User: What chemical problem does this site on 2-aminomuconate deaminase pose for a nanobody?

The target sequence is: MSVNGQAVILNDRAQALAAYPHARIAGGLIFVSGVSSRNPDNSYEGVTILPDGQFQTDIRAQTRAVLNNIDAILRKAGASLKHVVDLTVFLVDMKDYAAFNEVYNTFFDAETGPSRTTVAVAQLPAKPIVIEIKATALAP

The starting nanobody is: QVQLVETGGGLVQPGGSLRLSCTASGFTFSVFLMTWYRQAPGKQRELVAVIDSEFGGTNYTDSVRGRFTISRDNTKNMVYLQMNSLKPEDTAVYYCNVAATASWGQGTQVTVSS

The predicted pose of the binder on its target:
């Protein structure tokens, strides 16, 4: 156990490409590292390479994958999406806001859902990803 | 059409070194993670190493950590795997891949035997 709490590391999710865990448990909270649609095999949900070598992205598929990945990380810590108290949503294009919300609204309800901030950013760490979410949850 | 061509395999004694190369085409190479996999006879293909599209974040399976180094050259659309301190257990066909697509090259055989 380190002085800053307990690391949550999963072997069946995408592995970090730098020195951070999937989540950190401290102070009664679970701080989930920023999550994209990256799979354990390093493909991305919601990314298709076209025959001409360009790629297409699918904000709905990426949103679903991100929220499912957050849920999987939280379940390793004995929690779930129901324990999330705050989300920060990073989009690369605010034109995706409505499509993102359509999927988001299938996971959360206004009365029980977390607080939320959504912003557009110039770039996320990998160009094929169009959404990343930072989540904070209650530890059970 | 994604095309991946692996080269640099061969027969080497235990403790030796090899450098594998992967030439990639048919996609925007510089924006994707690239991976090396290997497949030993009778086994499933396993991840060996991964390298980020940007500033060189990497990861390795435990059995090769400290012995293998993945690198890339975005100007040449090349991915490399430097393999040092080779062991008989490293014997396999080695493949590179992008975004875990269904498109695979022929691979390059690495055989480590005395």

Expert: The site mixes greasy and polar surfaces. The target's Val47, Ile49 and Phe55 offer nonpolar side chains on strands, while a loop spanning Asp41 to Tyr44 offers hydrogen-bonding groups, and a binder has to accommodate both. Numbering runs sequentially along each chain, with no antibody scheme. All structures and outcomes here come from computer prediction, not laboratory measurement.

User: With the starting design as the baseline, does asparagine in place of the binder's Thr35, plus aspartate in place of Asn97, give better predicted affinity?

Expert: Yes, predicted affinity is better, and this variant becomes the baseline. In CDR1, Thr35 only rests against the target's Asn42, whereas Asn35 hydrogen-bonds to it and to the backbone of Asp41. The longer amide plausibly suits this polar loop. Position 97, in CDR3, has no stable contact either way, though its contribution isn't isolated.

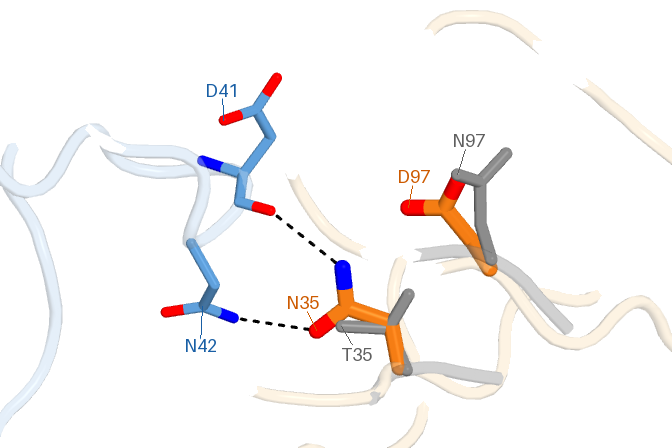
Asn35 and Asp97 are shown near the target's Asp41 and Asn42, with old side chains gray, new ones orange and target residues blue. Only one of the repeated predictions is pictured each time, with dashes for its possible hydrogen bonds; the text follows the consensus of the predictions, so the two can differ.

User: Is the variant with glutamate in place of Phe27 and leucine in place of Ala100 predicted to be better, worse or tied?

Expert: Much worse in the model, which finds no reliable binding pose. The binder's Phe27 in CDR1 and Ala100 in CDR3 both lie against the target's Ile49. A charge beside that nonpolar side chain could be costly, and leucine could crowd it.

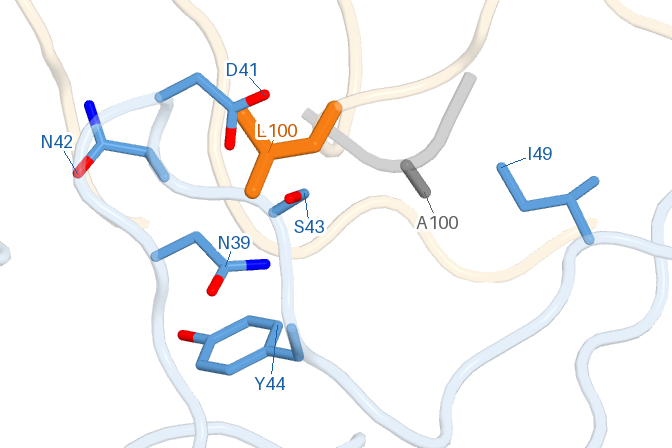
Leucine in place of Ala100 is shown with the target's Ser43, Tyr44 and Ile49.

User: Assess whether histidine in place of Gly26, with tyrosine in place of Asp52, damages predicted binding.

Expert: It does; predicted binding suffers badly, and the pose becomes uncertain. The binder's Gly26 in CDR1 grazes the target's Gly53, while Asp52 in CDR2 sits against the target's Leu17. Both edits add rings where there may be little room.

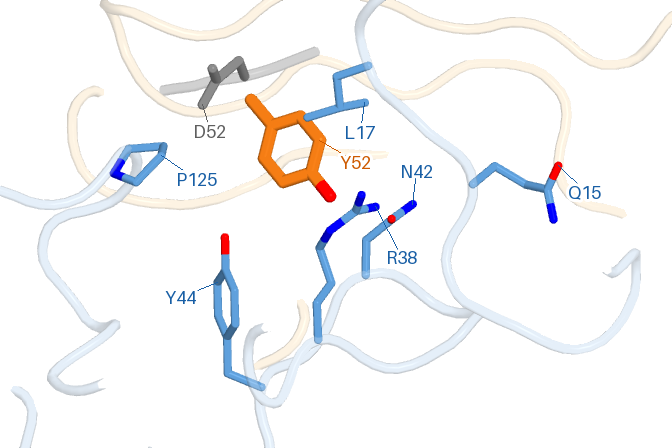
Tyrosine in place of Asp52 is shown with the target's Leu17, Arg38 and Tyr44.

User: I need a binder at least as good as the baseline. Does tyrosine in place of Gly26, with threonine in place of Phe32, clear that bar?

Expert: No, it is predicted to fall far short, with no dependable pose. The binder's Phe32, in CDR1, nestles among the target's Val47, Ile49, Phe55 and Pro128. Threonine probably cannot fill that hydrophobic patch, although losing Gly26 may also matter.

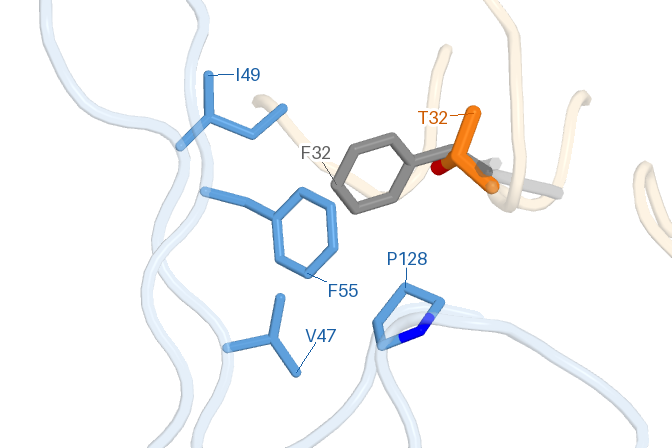
Threonine in place of Phe32 is shown with the target's Val47, Ile49, Phe55 and Pro128.

User: Does aspartate in place of Val31, with methionine in place of Phe32, push predicted affinity up or down?

Expert: Down, in the prediction. In CDR1, Asp31 keeps valine's contacts with the target's Phe55 and Lys127 but loses Pro128. Met32 only brushes the target's Ile49 and Pro128, and the binder's Thr28 loses its hydrogen bonds to the target's Gly53. A flexible chain seems a poor substitute for the broad ring, though aspartate may share the blame.

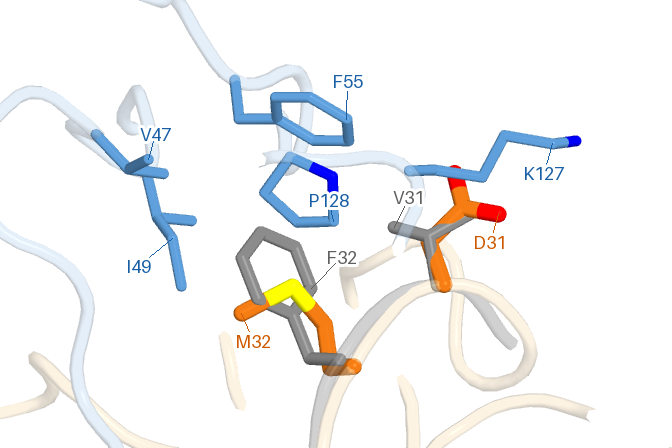
Asp31 and Met32 are shown with the target's Ile49, Phe55, Lys127 and Pro128.

User: Is the variant with valine in place of Thr58 and leucine in place of Val98 expected to bind worse than the baseline?

Expert: Yes, it is expected to be worse. Leu98 in CDR3 presses against the target's Ile49, which valine only skims. In CDR2, Val58 keeps threonine's faint contact with the target's Leu17 but loses the one with Ala16. These small shifts don't explain the decline.

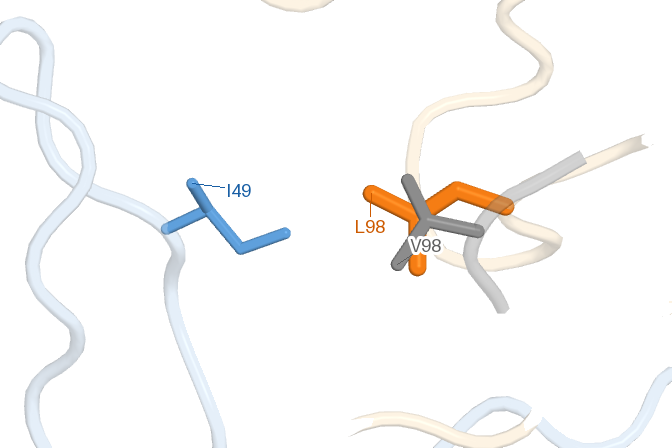
Leucine in place of Val98 is shown with the target's Ile49.

User: Does aspartate in place of Leu33, with arginine in place of Ala99, improve predicted affinity?

Expert: No, predicted affinity is far poorer, and no credible pose emerges. The binder's Leu33 in CDR1 lies against the target's Arg38, Asn42 and Tyr44, and Ala99 in CDR3 against Asn42 and Ser43. Burying charges at these closely packed positions may cost more than any new pairing repays.

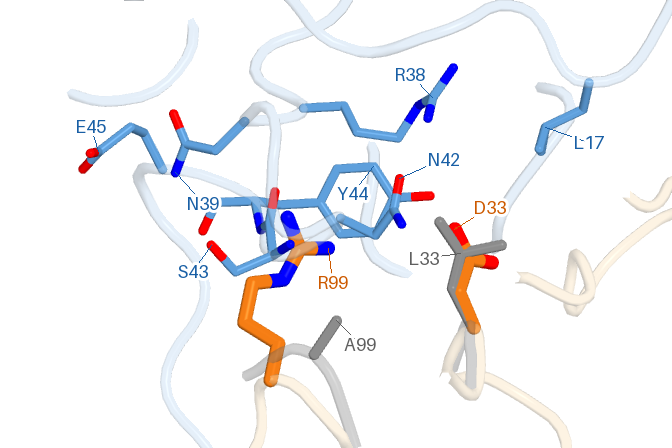
Arg99 and Asp33 are shown with the target's Arg38, Asn42, Ser43 and Tyr44.

User: Better, worse or tie for glutamate in place of Phe32 with tyrosine in place of the binder's Phe55?

Expert: Far worse, as computed, with no settled pose. The binder's Phe55, in CDR2, has no consistent target contact in the baseline. Suspicion therefore falls on Glu32, which would bring a carboxylate into the target's hydrophobic patch.

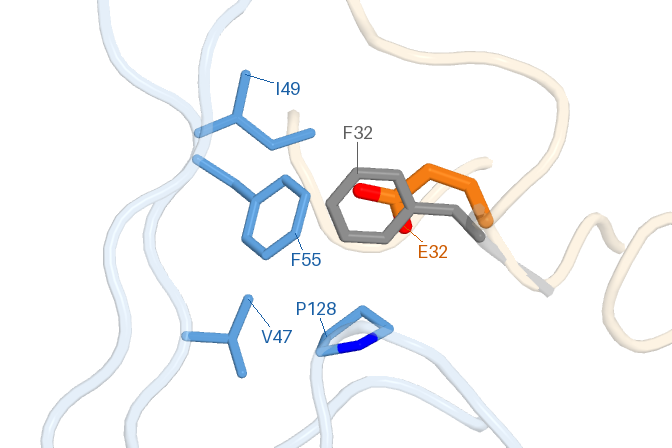
Glutamate in place of Phe32 is shown with the target's Val47, Ile49, Phe55 and Pro128.

User: Does serine in place of Phe27, with arginine in place of Gly57, harm modelled binding?

Expert: It does; modelled binding suffers severely, leaving the pose unresolved. Serine removes the ring that covers the target's Ile49. The binder's Gly57, in CDR2, just reaches the target's Leu17, a nonpolar neighbor that may not suit arginine's charge.

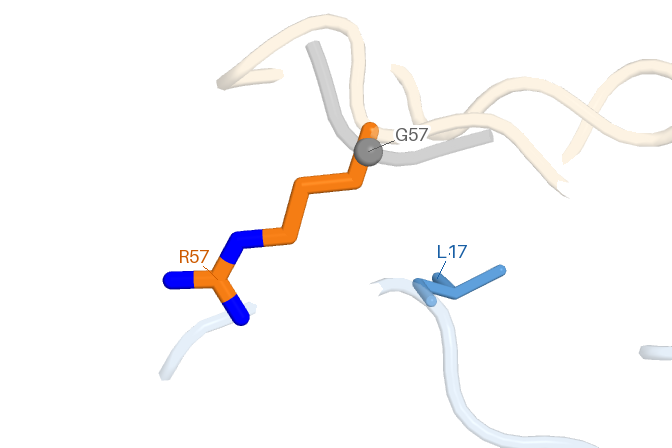
Arginine in place of Gly57 is shown with the target's Leu17.

User: Does the variant with arginine in place of Phe32 and aspartate in place of Thr58 at least match the baseline?

Expert: No, the prediction puts it far below, without a trustworthy pose. A positive charge at binder position 32 seems as ill suited to the hydrophobic patch as a negative one. Asp58 also adds charge where threonine lightly meets the target's Ala16 and Leu17.

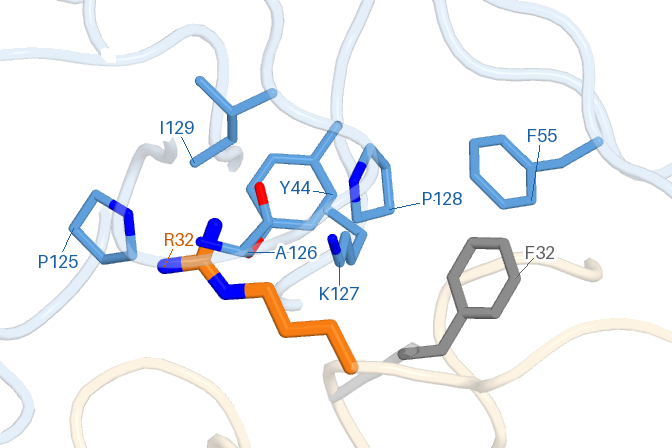
Arginine in place of Phe32 is shown with the target's Phe55, Lys127 and Pro128.

User: Which way does predicted affinity move with methionine in place of Gly26 and phenylalanine in place of Leu33?

Expert: Sharply down, and the model cannot place the binder with confidence. Phenylalanine keeps position 33 nonpolar, but its ring may not fit where leucine meets the target's Arg38, Asn42 and Tyr44. Alternatively, the binder's CDR1 may need glycine's backbone flexibility at 26.

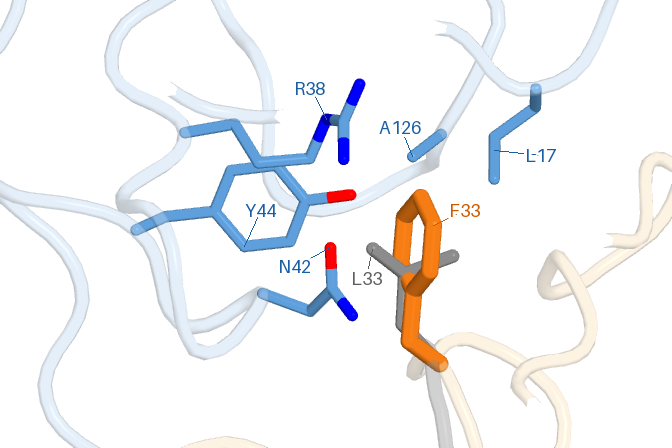
Phenylalanine in place of Leu33 is shown with the target's Arg38, Asn42 and Tyr44.

User: Is the variant with leucine in place of Gly26 and tyrosine in place of Phe32 a worse binder in the model?

Expert: Yes, it is modelled as much worse, with no convincing pose. Tyrosine keeps the ring, but its hydroxyl may lack room or a partner in the target's hydrophobic patch. Because the binder's Gly26 changes too, this doesn't show that tyrosine alone is harmful.

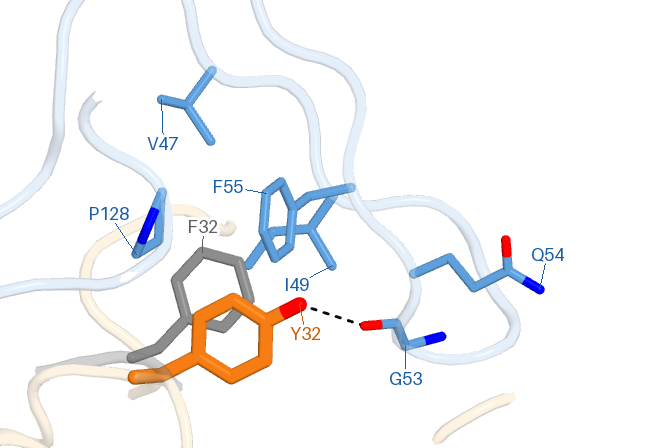
Tyrosine in place of Phe32 is shown with the target's Val47, Ile49, Phe55 and Pro128.

User: Does asparagine in place of Asp97, with histidine in place of Ala99, give better predicted affinity than the baseline?

Expert: Yes, predicted affinity improves, and both edits are carried forward. Where Ala99 meets the target's Asn42 and Ser43, His99 lies against Ser43, Tyr44, Val47 and Ile49 and hydrogen-bonds to the backbones of Tyr44 and Val47. Its compact, polar ring seems to bridge the polar loop and the greasy strand in a way arginine may not. Binder position 97 returns to its starting residue, still without a stable contact.

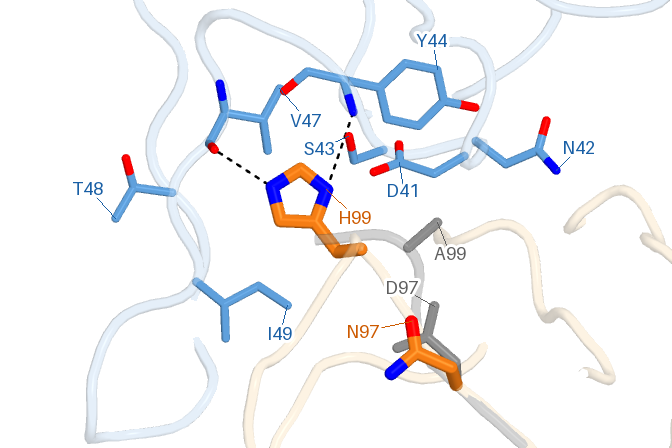
His99 and Asn97 are shown with the target's Ser43, Tyr44, Val47 and Ile49.

User: How would you tag serine in place of Phe27 with tyrosine in place of Leu33: better, worse or tie?

Expert: Much worse by prediction, and no firm pose is found. The binder again gives up a ring against the target's Ile49 and adds bulk beside the target's Asn42 and Tyr44. Either could be responsible.

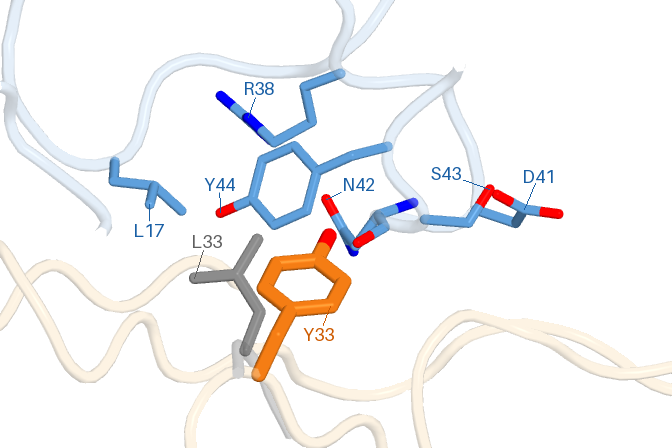
Tyrosine in place of Leu33 is shown with the target's Arg38, Asn42 and Tyr44.

User: Assess whether leucine in place of Thr28, with methionine in place of Gly57, damages predicted binding.

Expert: It doesn't; predicted binding improves, making this the baseline. In CDR1, Leu28 gives up threonine's side-chain hydrogen bond to the target's Gly53, keeps the one between backbones, and gains packing against the target's Gln54 and Phe55. Met57 settles against the target's Leu17, plausibly a better match than charged arginine. Either gain may offset two lost contacts: binder Asp52 with target Leu17, and binder Phe55 with target Pro125.

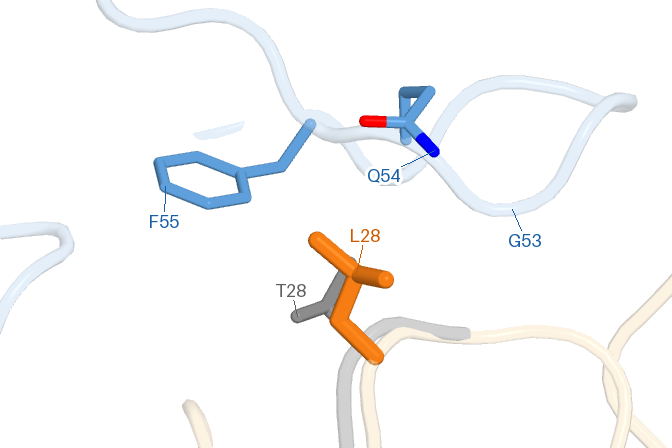
Leucine in place of Thr28 is shown with the target's Gly53, Gln54 and Phe55.

User: Which design comes out best overall?

Expert: That latest baseline, which differs from the start by Leu28, Asn35, Met57 and His99. It is predicted to bind far better than the starting design, with a confidently modelled interface.

Its sequence is: QVQLVETGGGLVQPGGSLRLSCTASGFLFSVFLMNWYRQAPGKQRELVAVIDSEFGMTNYTDSVRGRFTISRDNTKNMVYLQMNSLKPEDTAVYYCNVHATASWGQGTQVTVSS

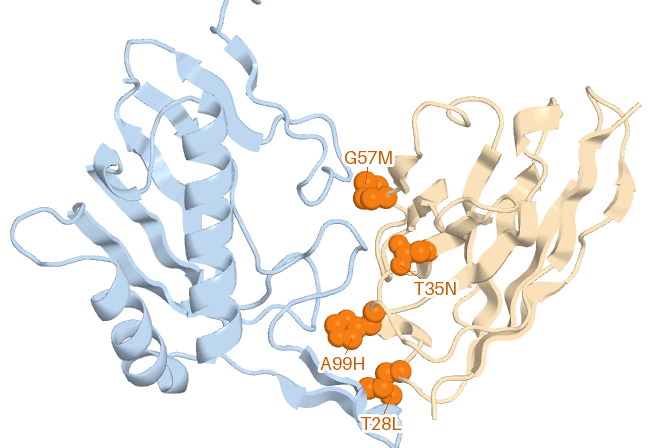
The final complex is shown with the target pale blue, the binder pale orange and the changed side chains as orange spheres.

User: What does this target want from a binder?

Expert: The predictions favor nonpolar cover for the target's Val47, Ile49, Phe55 and Pro128, supplied by the binder's Phe32 and Phe27 and flanked by Leu28 and Val31. Along the target's polar loop, they favor leucine at binder position 33, an amide at 35 to hydrogen-bond with Asn42, and histidine at 99 to reach exposed backbone. Methionine at 57 suits the target's Leu17. The binder's Gln1, Glu54 and Asn59 retain hydrogen bonds to the target's Pro51, Gln123 and Ala16, respectively.

The predictions argue against replacing the binder's Gly26, Phe27 or Phe32, putting aromatic rings at 33, or adding charge at closely packed positions. Since every edit comes paired with another, these preferences are inferences from contacts and recurring patterns.